The surface this binder covers is mostly one helix of a DUF960 domain-containing protein from Clostridium, together with a neighbouring stretch of strand and loop. Along that helix, hydrophobic side chains lie among acidic ones and an asparagine. The binder is a 65-residue minibinder. All the structures here, and all the effects on binding, come from computational prediction and not from laboratory measurement.

The target sequence is: MVSRQVNEIVPVEIQILMWNMIDELKLKIELDYLQIFRLKKKEDKVIIEHEQEVPPYKEQYELHEDNISIEHDIKIYVIDSIDYSTMILSSEY

The starting binder is: QRRYEVNYSKSPRERLADLKAFVKKNGLGLLFLVVKAIEKSKYDDAILERYLEMFEEVANTPLAQ

The predicted pose of the binder on its target:
Amino acid sequence: MVSRQVNEIVPVEIQILMWNMIDELKLKIELDYLQIFRLKKKEDKVIIEHEQEVPPYKEQYELHEDNISIEHDIKIYVIDSIDYSTMILSSEY
Amino acid sequence: QRRYEVNYSKSPRERLADLKAFVKKNGLGLLFLVVKAIEKSKYDDAILERYLEMFEEVANTPLAQ
């Protein structure tokens, strides 16, 4: 599930990429219930930083597409529930 | 506007390749980037089906992307 606020400000392709980053991590290590993303606006790119606390993991992805933009930096939580995962802004937590 | 038609007789990997070609032909550059990332994955068919559903929904949305 994706919150209305995430849908309004995060391009759908970036949302799919964040799901992909979690699924890729699941192949390597045990997932924490909380996945943290920081989307950082740069002049010529968007940086997607992905981290979890336990086991510790932090990596970033750089997105250089000219037609991708976010208006400001965005912090996102993906929270694992029994039946589904939820993508929300950190301010919505 | 052009609609993407899914051939369910094909495997998920084959459908992903077809989708990649459609996205490239129709100039959906940001979606193309993400489709290429999933194509390179080692995901099993069940995971690929979840991504295909998302991609097909986006590809059938008006081409403002």

The binder's second helix lays L30, L31, V34 and I38 along target residues E13, I16 and N20. From the following loop, binder Y43 reaches target N20, D23, E24 and L27. The third helix runs back, setting binder R50, Y51, M54, F55 and V58 along the target from D23 to V12. We compare each variant with the parent, meaning the best design so far.

Suppose I claim that Y51F, in the binder's third helix, improves on the parent. Do you agree? The prediction disagrees: binding is far worse. The tyrosine rests against target I16, W19, N20 and D23, and hydrogen-bonds to D23 and the backbone of W19 and N20. Phenylalanine keeps the ring but lacks the hydroxyl, and no reliable complex emerges, which suggests that those bonds help fix the binder in place.

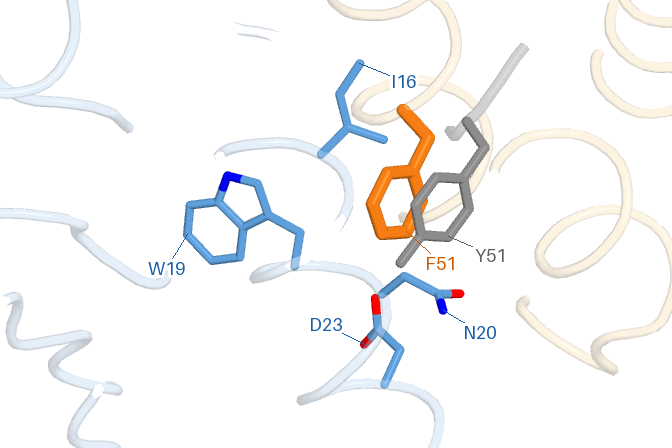
Y51F is shown with the old side chain in gray, the new one in orange, and target I16, W19, N20 and D23 in blue. Dashes in these pictures mark polar contacts in a single prediction; the discussion ignores those that don't recur across predictions.

Would R50M with Y51H bind better or worse than the parent? Far worse, as modelled. Methionine cannot keep the salt bridge from binder R50 to target D23, and histidine is probably too short to reproduce the tyrosine's hydrogen bonds. Two partners of D23 change at once, so we cannot divide the blame.

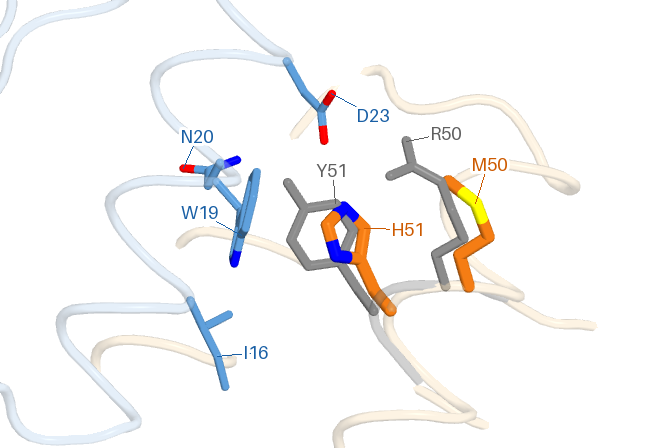
R50M and Y51H are overlaid on the parent's pose beside target I16, W19, N20 and D23.

Do you think E57K, also in the third helix, pushes affinity up or down? Predicted affinity goes down, a long way. Binder E57 has no steady contact with the target, so the contacts do not explain why reversing its charge leaves the binder without a dependable placement.

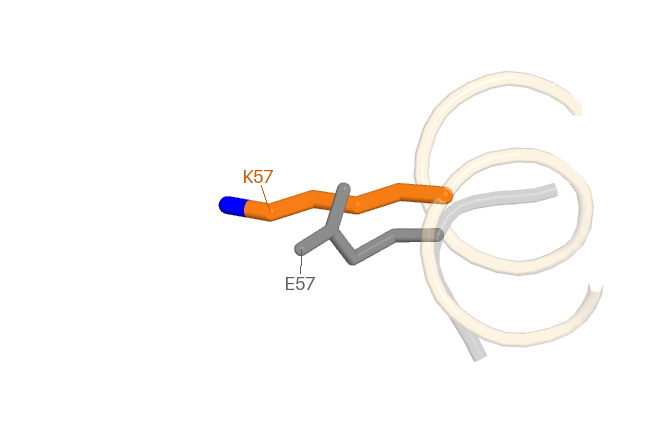
E57K is overlaid on the parent's pose, with no target residue near enough to draw.

Is Y43F, in the binder's loop, worse than the parent? Yes, it is predicted to be far worse. Y43 lies against target D23, E24 and L27 and hydrogen-bonds to N20 and E24, including their backbone. Phenylalanine could offer similar packing, so the missing hydroxyl is the likely reason the complex becomes uncertain.

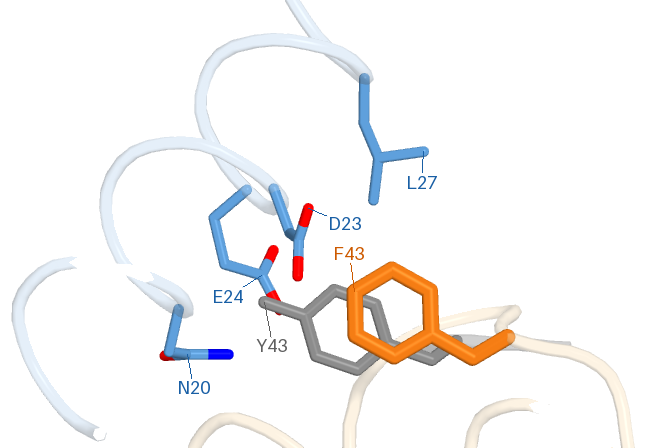
Y43F is shown with target N20, D23, E24 and L27.

How should L31H, in the second helix, rank against the parent? Far below it in computed binding. The leucine sits against target E13, whose side chain offers a short hydrocarbon stem as well as a charge. A flat, polar imidazole may fit that spot less well than a leucine does.

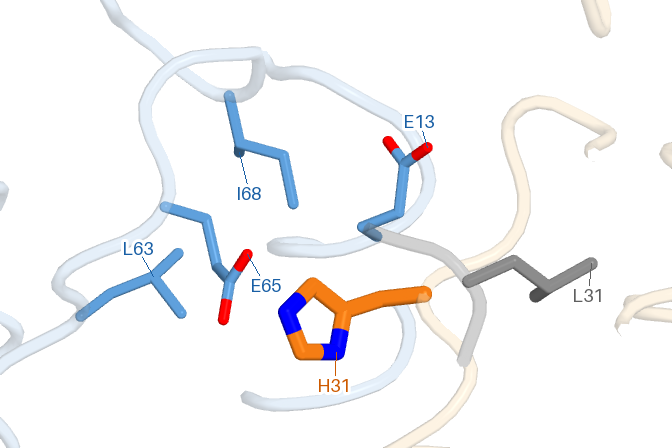
L31H is shown with target E13, L63, E65 and I68.

Is I38W better, worse or the same? Much worse, by prediction. Binder I38, late in the second helix, touches target N20, the residue that both interface tyrosines also engage. A bulky indole could crowd that junction, although there is no trustworthy pose in which to check.

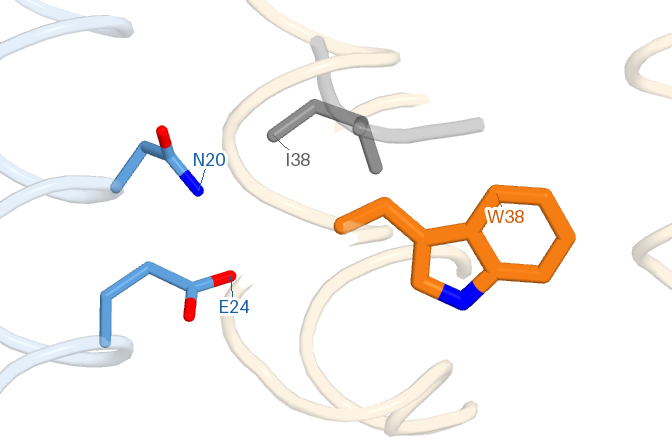
I38W is overlaid on the parent's pose near target N20 and E24.

Would you agree that Y43F and Y51H together make a better binder? The expectation is the opposite, and by a wide margin. Both hydroxyls that bond to the target around N20 are gone. Y43F is already very costly alone, and histidine at binder position 51 evidently offers no rescue.

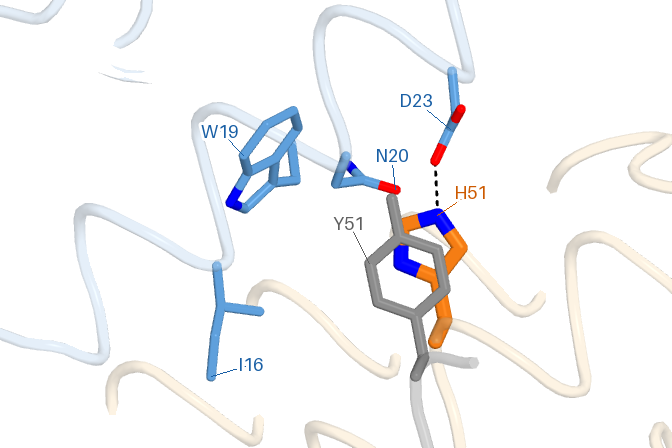
Y51H, one substitution of the pair, is shown with target I16, W19, N20 and D23.

Would I38N with V58L bind better or worse? Far worse, in the calculation. Asparagine replaces a hydrophobic contact on target N20 with a polar amide, while leucine enlarges the side chain that meets target V12. Either could disturb the fit, and this variant does not separate them.

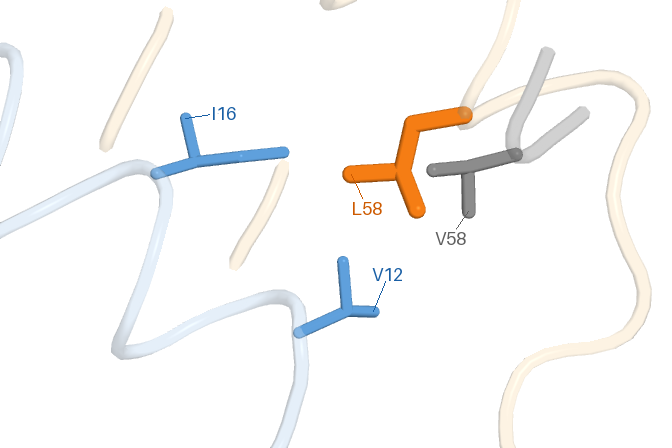
V58L, one substitution of the pair, is shown with target V12 and I16.

Which way does L33I, in the second helix, move affinity? Up, and the predicted gain is large. The leucine only grazes target Y61, L63 and E65, whereas isoleucine settles against E65. Nearby, binder V34 gains contact with target L17, although Y43 gives up its hydrogen bond to the E24 side chain. The two residues are isomers, so shape is the likely cause: branching closer to the backbone may seat this helix more snugly. The L33I variant becomes the parent.

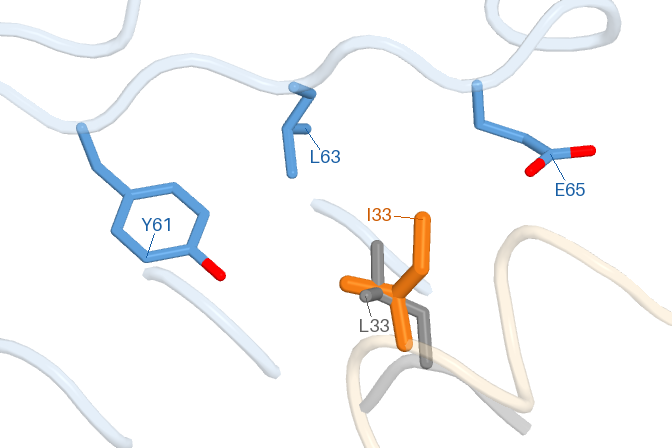
L33I is shown with target Y61, L63 and E65.

Where should L31S with A37L rank against this new parent? Its modelled binding falls far below. Both positions are in the second helix. Serine removes most of the hydrocarbon that meets target E13, and leucine adds bulk where a small alanine just brushes target N20. Lost packing, crowding or both could be responsible.

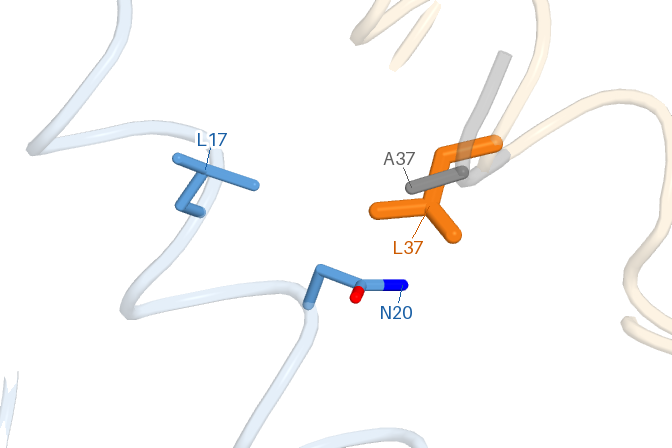
A37L, one substitution of the pair, is shown with target L17 and N20.

Is L31Y worse at binding than the parent? Yes, far worse in the prediction. Tyrosine has plenty of surface to lay against target E13, yet the binder finds no convincing position. Taken with histidine, this suggests that a rigid ring is a poor substitute for leucine's shape here.

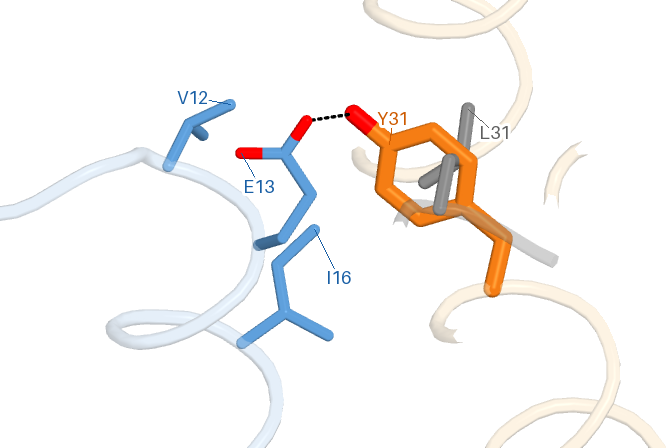
L31Y is shown with target V12, E13 and I16.

Can you tell whether V34Y with S41H is better, worse or the same? It is computed to be much worse. Binder V34 nestles among target E13, I16 and L17, while S41, in the loop, scarcely reaches target E24. A large ring in the valine's central spot is the more obvious suspect, but the histidine may contribute too.

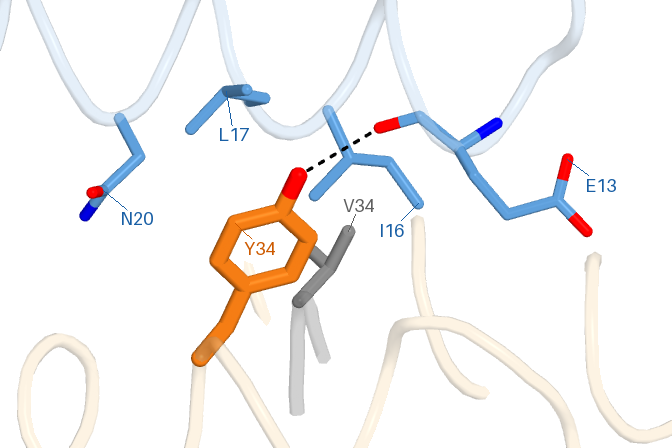
V34Y, one substitution of the pair, is shown with target E13, I16, L17 and N20.

If I say that L31G beats the parent, do you agree? The prediction says it binds far worse. Glycine leaves no side chain to cover target E13, and it also tends to destabilize helices. Since both larger and smaller replacements fare badly, binder position 31 seems to need an aliphatic group of about leucine's size.

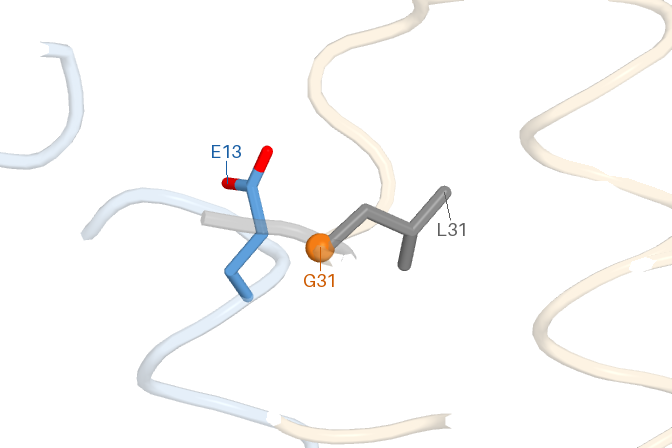
L31G is shown with target E13.

Would R50Q bind better or worse than the parent? Worse, as predicted, though less drastically than the losses so far. In this parent, binder R50 makes only slight contact with target D23. Glutamine makes no steady contact, and the return of the hydrogen bond from binder Y43 to the E24 side chain does not make up the difference. A positive charge near this acidic patch may help even without a firm salt bridge.

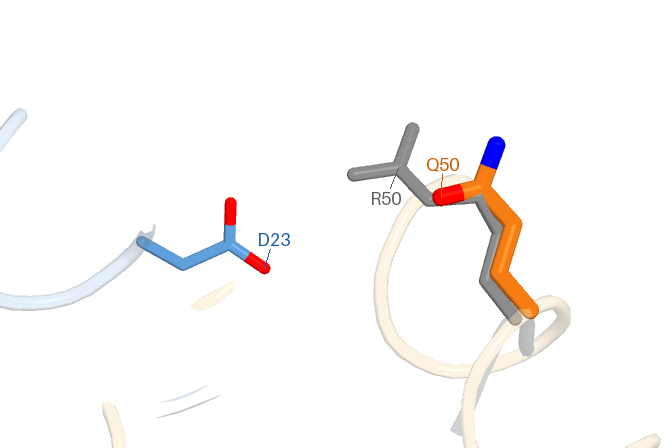
R50Q is shown with target D23.

In your opinion, do K25E and T61E together push affinity up or down? Computed affinity goes up. Binder position 25, in the first helix, has no steady target contact before or after. Position 61, in the third helix, goes from no steady contact to a light brush with target V12. So little contact does not explain the gain, and neither substitution can take the credit alone. Both are carried forward into the parent.

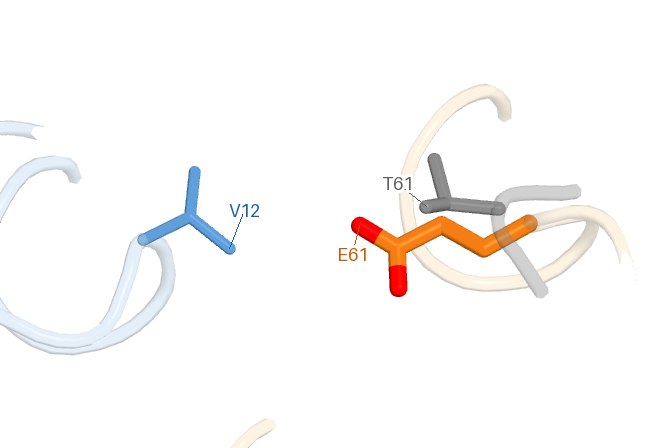
T61E, one substitution of the pair, is shown with target V12.

Is L31H with I47H worse than that parent? Yes, it is expected to bind far more weakly. Binder L31 again yields its place against target E13 to histidine, while I47, in the third helix, has only a marginal contact with target D23 to lose. The earlier result for L31H could account for the drop, leaving the effect of I47H unknown.

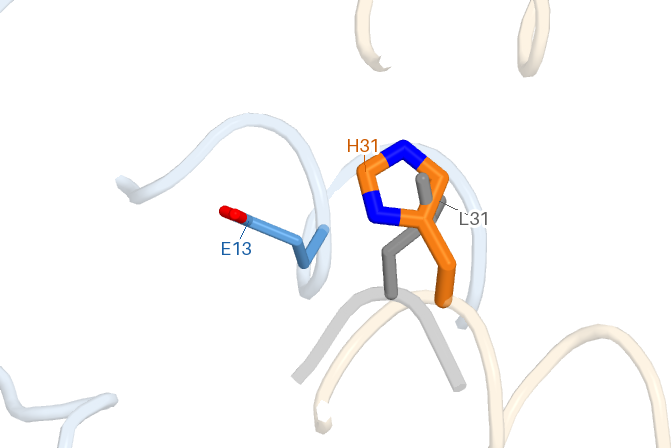
L31H, one substitution of the pair, is shown with target E13.

How would you rank V34F with V58D? Far below the parent in predicted binding. Phenylalanine puts a ring where binder V34 fits against target E13, I16 and L17, and aspartate puts a charge where V58 meets the nonpolar target V12. Crowding and the cost of burying a carboxylate are both plausible, but neither is tested alone.

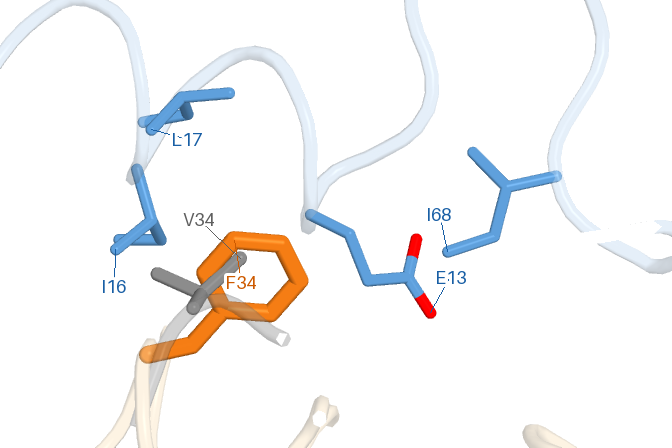
V34F, one substitution of the pair, is shown with target E13, I16, L17 and I68.

Is P62R, at the end of the third helix, better, worse or the same? It is modelled to bind better. The proline has no steady target contact, whereas arginine forms a salt bridge with target E13. Binder L30 also gains contacts with target I14 and E65, while Y51 loses its packing against W19. The arginine probably helps by pairing the charge of a glutamate that the binder otherwise surrounds with hydrocarbon, and removing proline may also suit the helix. This variant becomes the parent.

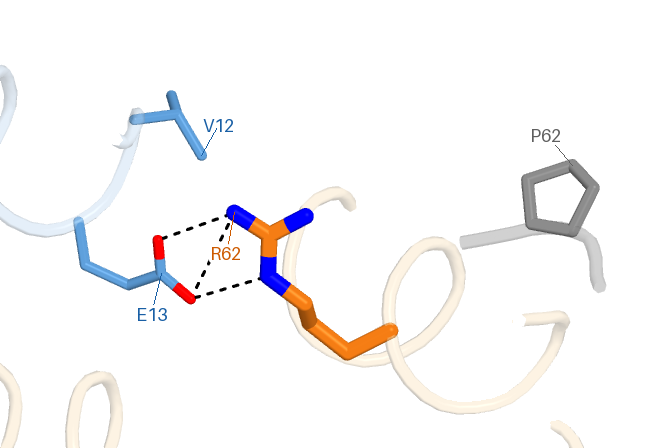
P62R is shown with target V12 and E13, with the earlier binder overlaid on the variant's pose.

Would you accept the claim that Y51V with R62K improves on the parent? The prediction rejects it, with far worse binding. Valine cannot make the tyrosine's hydrogen bonds to target D23 and the backbone of W19 and N20, and it offers less surface to I16. Lysine keeps a charge that could pair with target E13. Earlier results make Y51V the likelier cause, though R62K is not isolated.

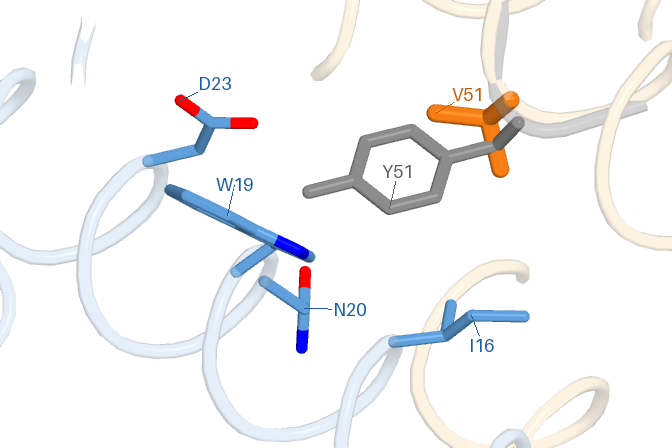
Y51V, one substitution of the pair, is overlaid on the parent's pose beside target I16, W19, N20 and D23.

The best design of the series therefore carries K25E, L33I, T61E and P62R. It is predicted to bind far better than the starting binder, and its interface is modelled with confidence.

Its sequence is: QRRYEVNYSKSPRERLADLKAFVKENGLGLLFIVVKAIEKSKYDDAILERYLEMFEEVANERLAQ

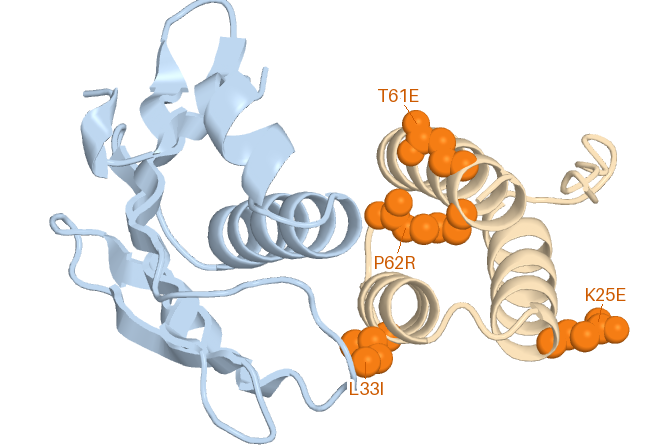
The whole final complex is shown with the target in pale blue, the binder in pale orange, and the side chains that differ from the start as orange spheres.

What, then, does this target want from a binder? The predictions favor tyrosines at binder positions 43 and 51, hydrogen-bonding to the target helix around N20, D23 and E24. Phenylalanine serves at neither position. Beside them they favor compact aliphatic side chains: L30, L31 and V34 around target E13, I33 against target L63 and E65, I38 on target N20, and V58 on target V12 and E13. Binder M54 and F55 cover target I16, though they, like L30, are never varied.

At the edges, the predictions favor arginine near particular target acids, with R62 at E13 and R50 near D23. That is no general preference for positive charge, since E57K fares very badly and the pair K25E and T61E helps. They argue against removing either tyrosine hydroxyl, replacing L31 with a ring or glycine, and putting tryptophan at position 38. Aromatic residues at position 34 and aspartate at 58 also look best avoided, though that evidence comes only from paired substitutions.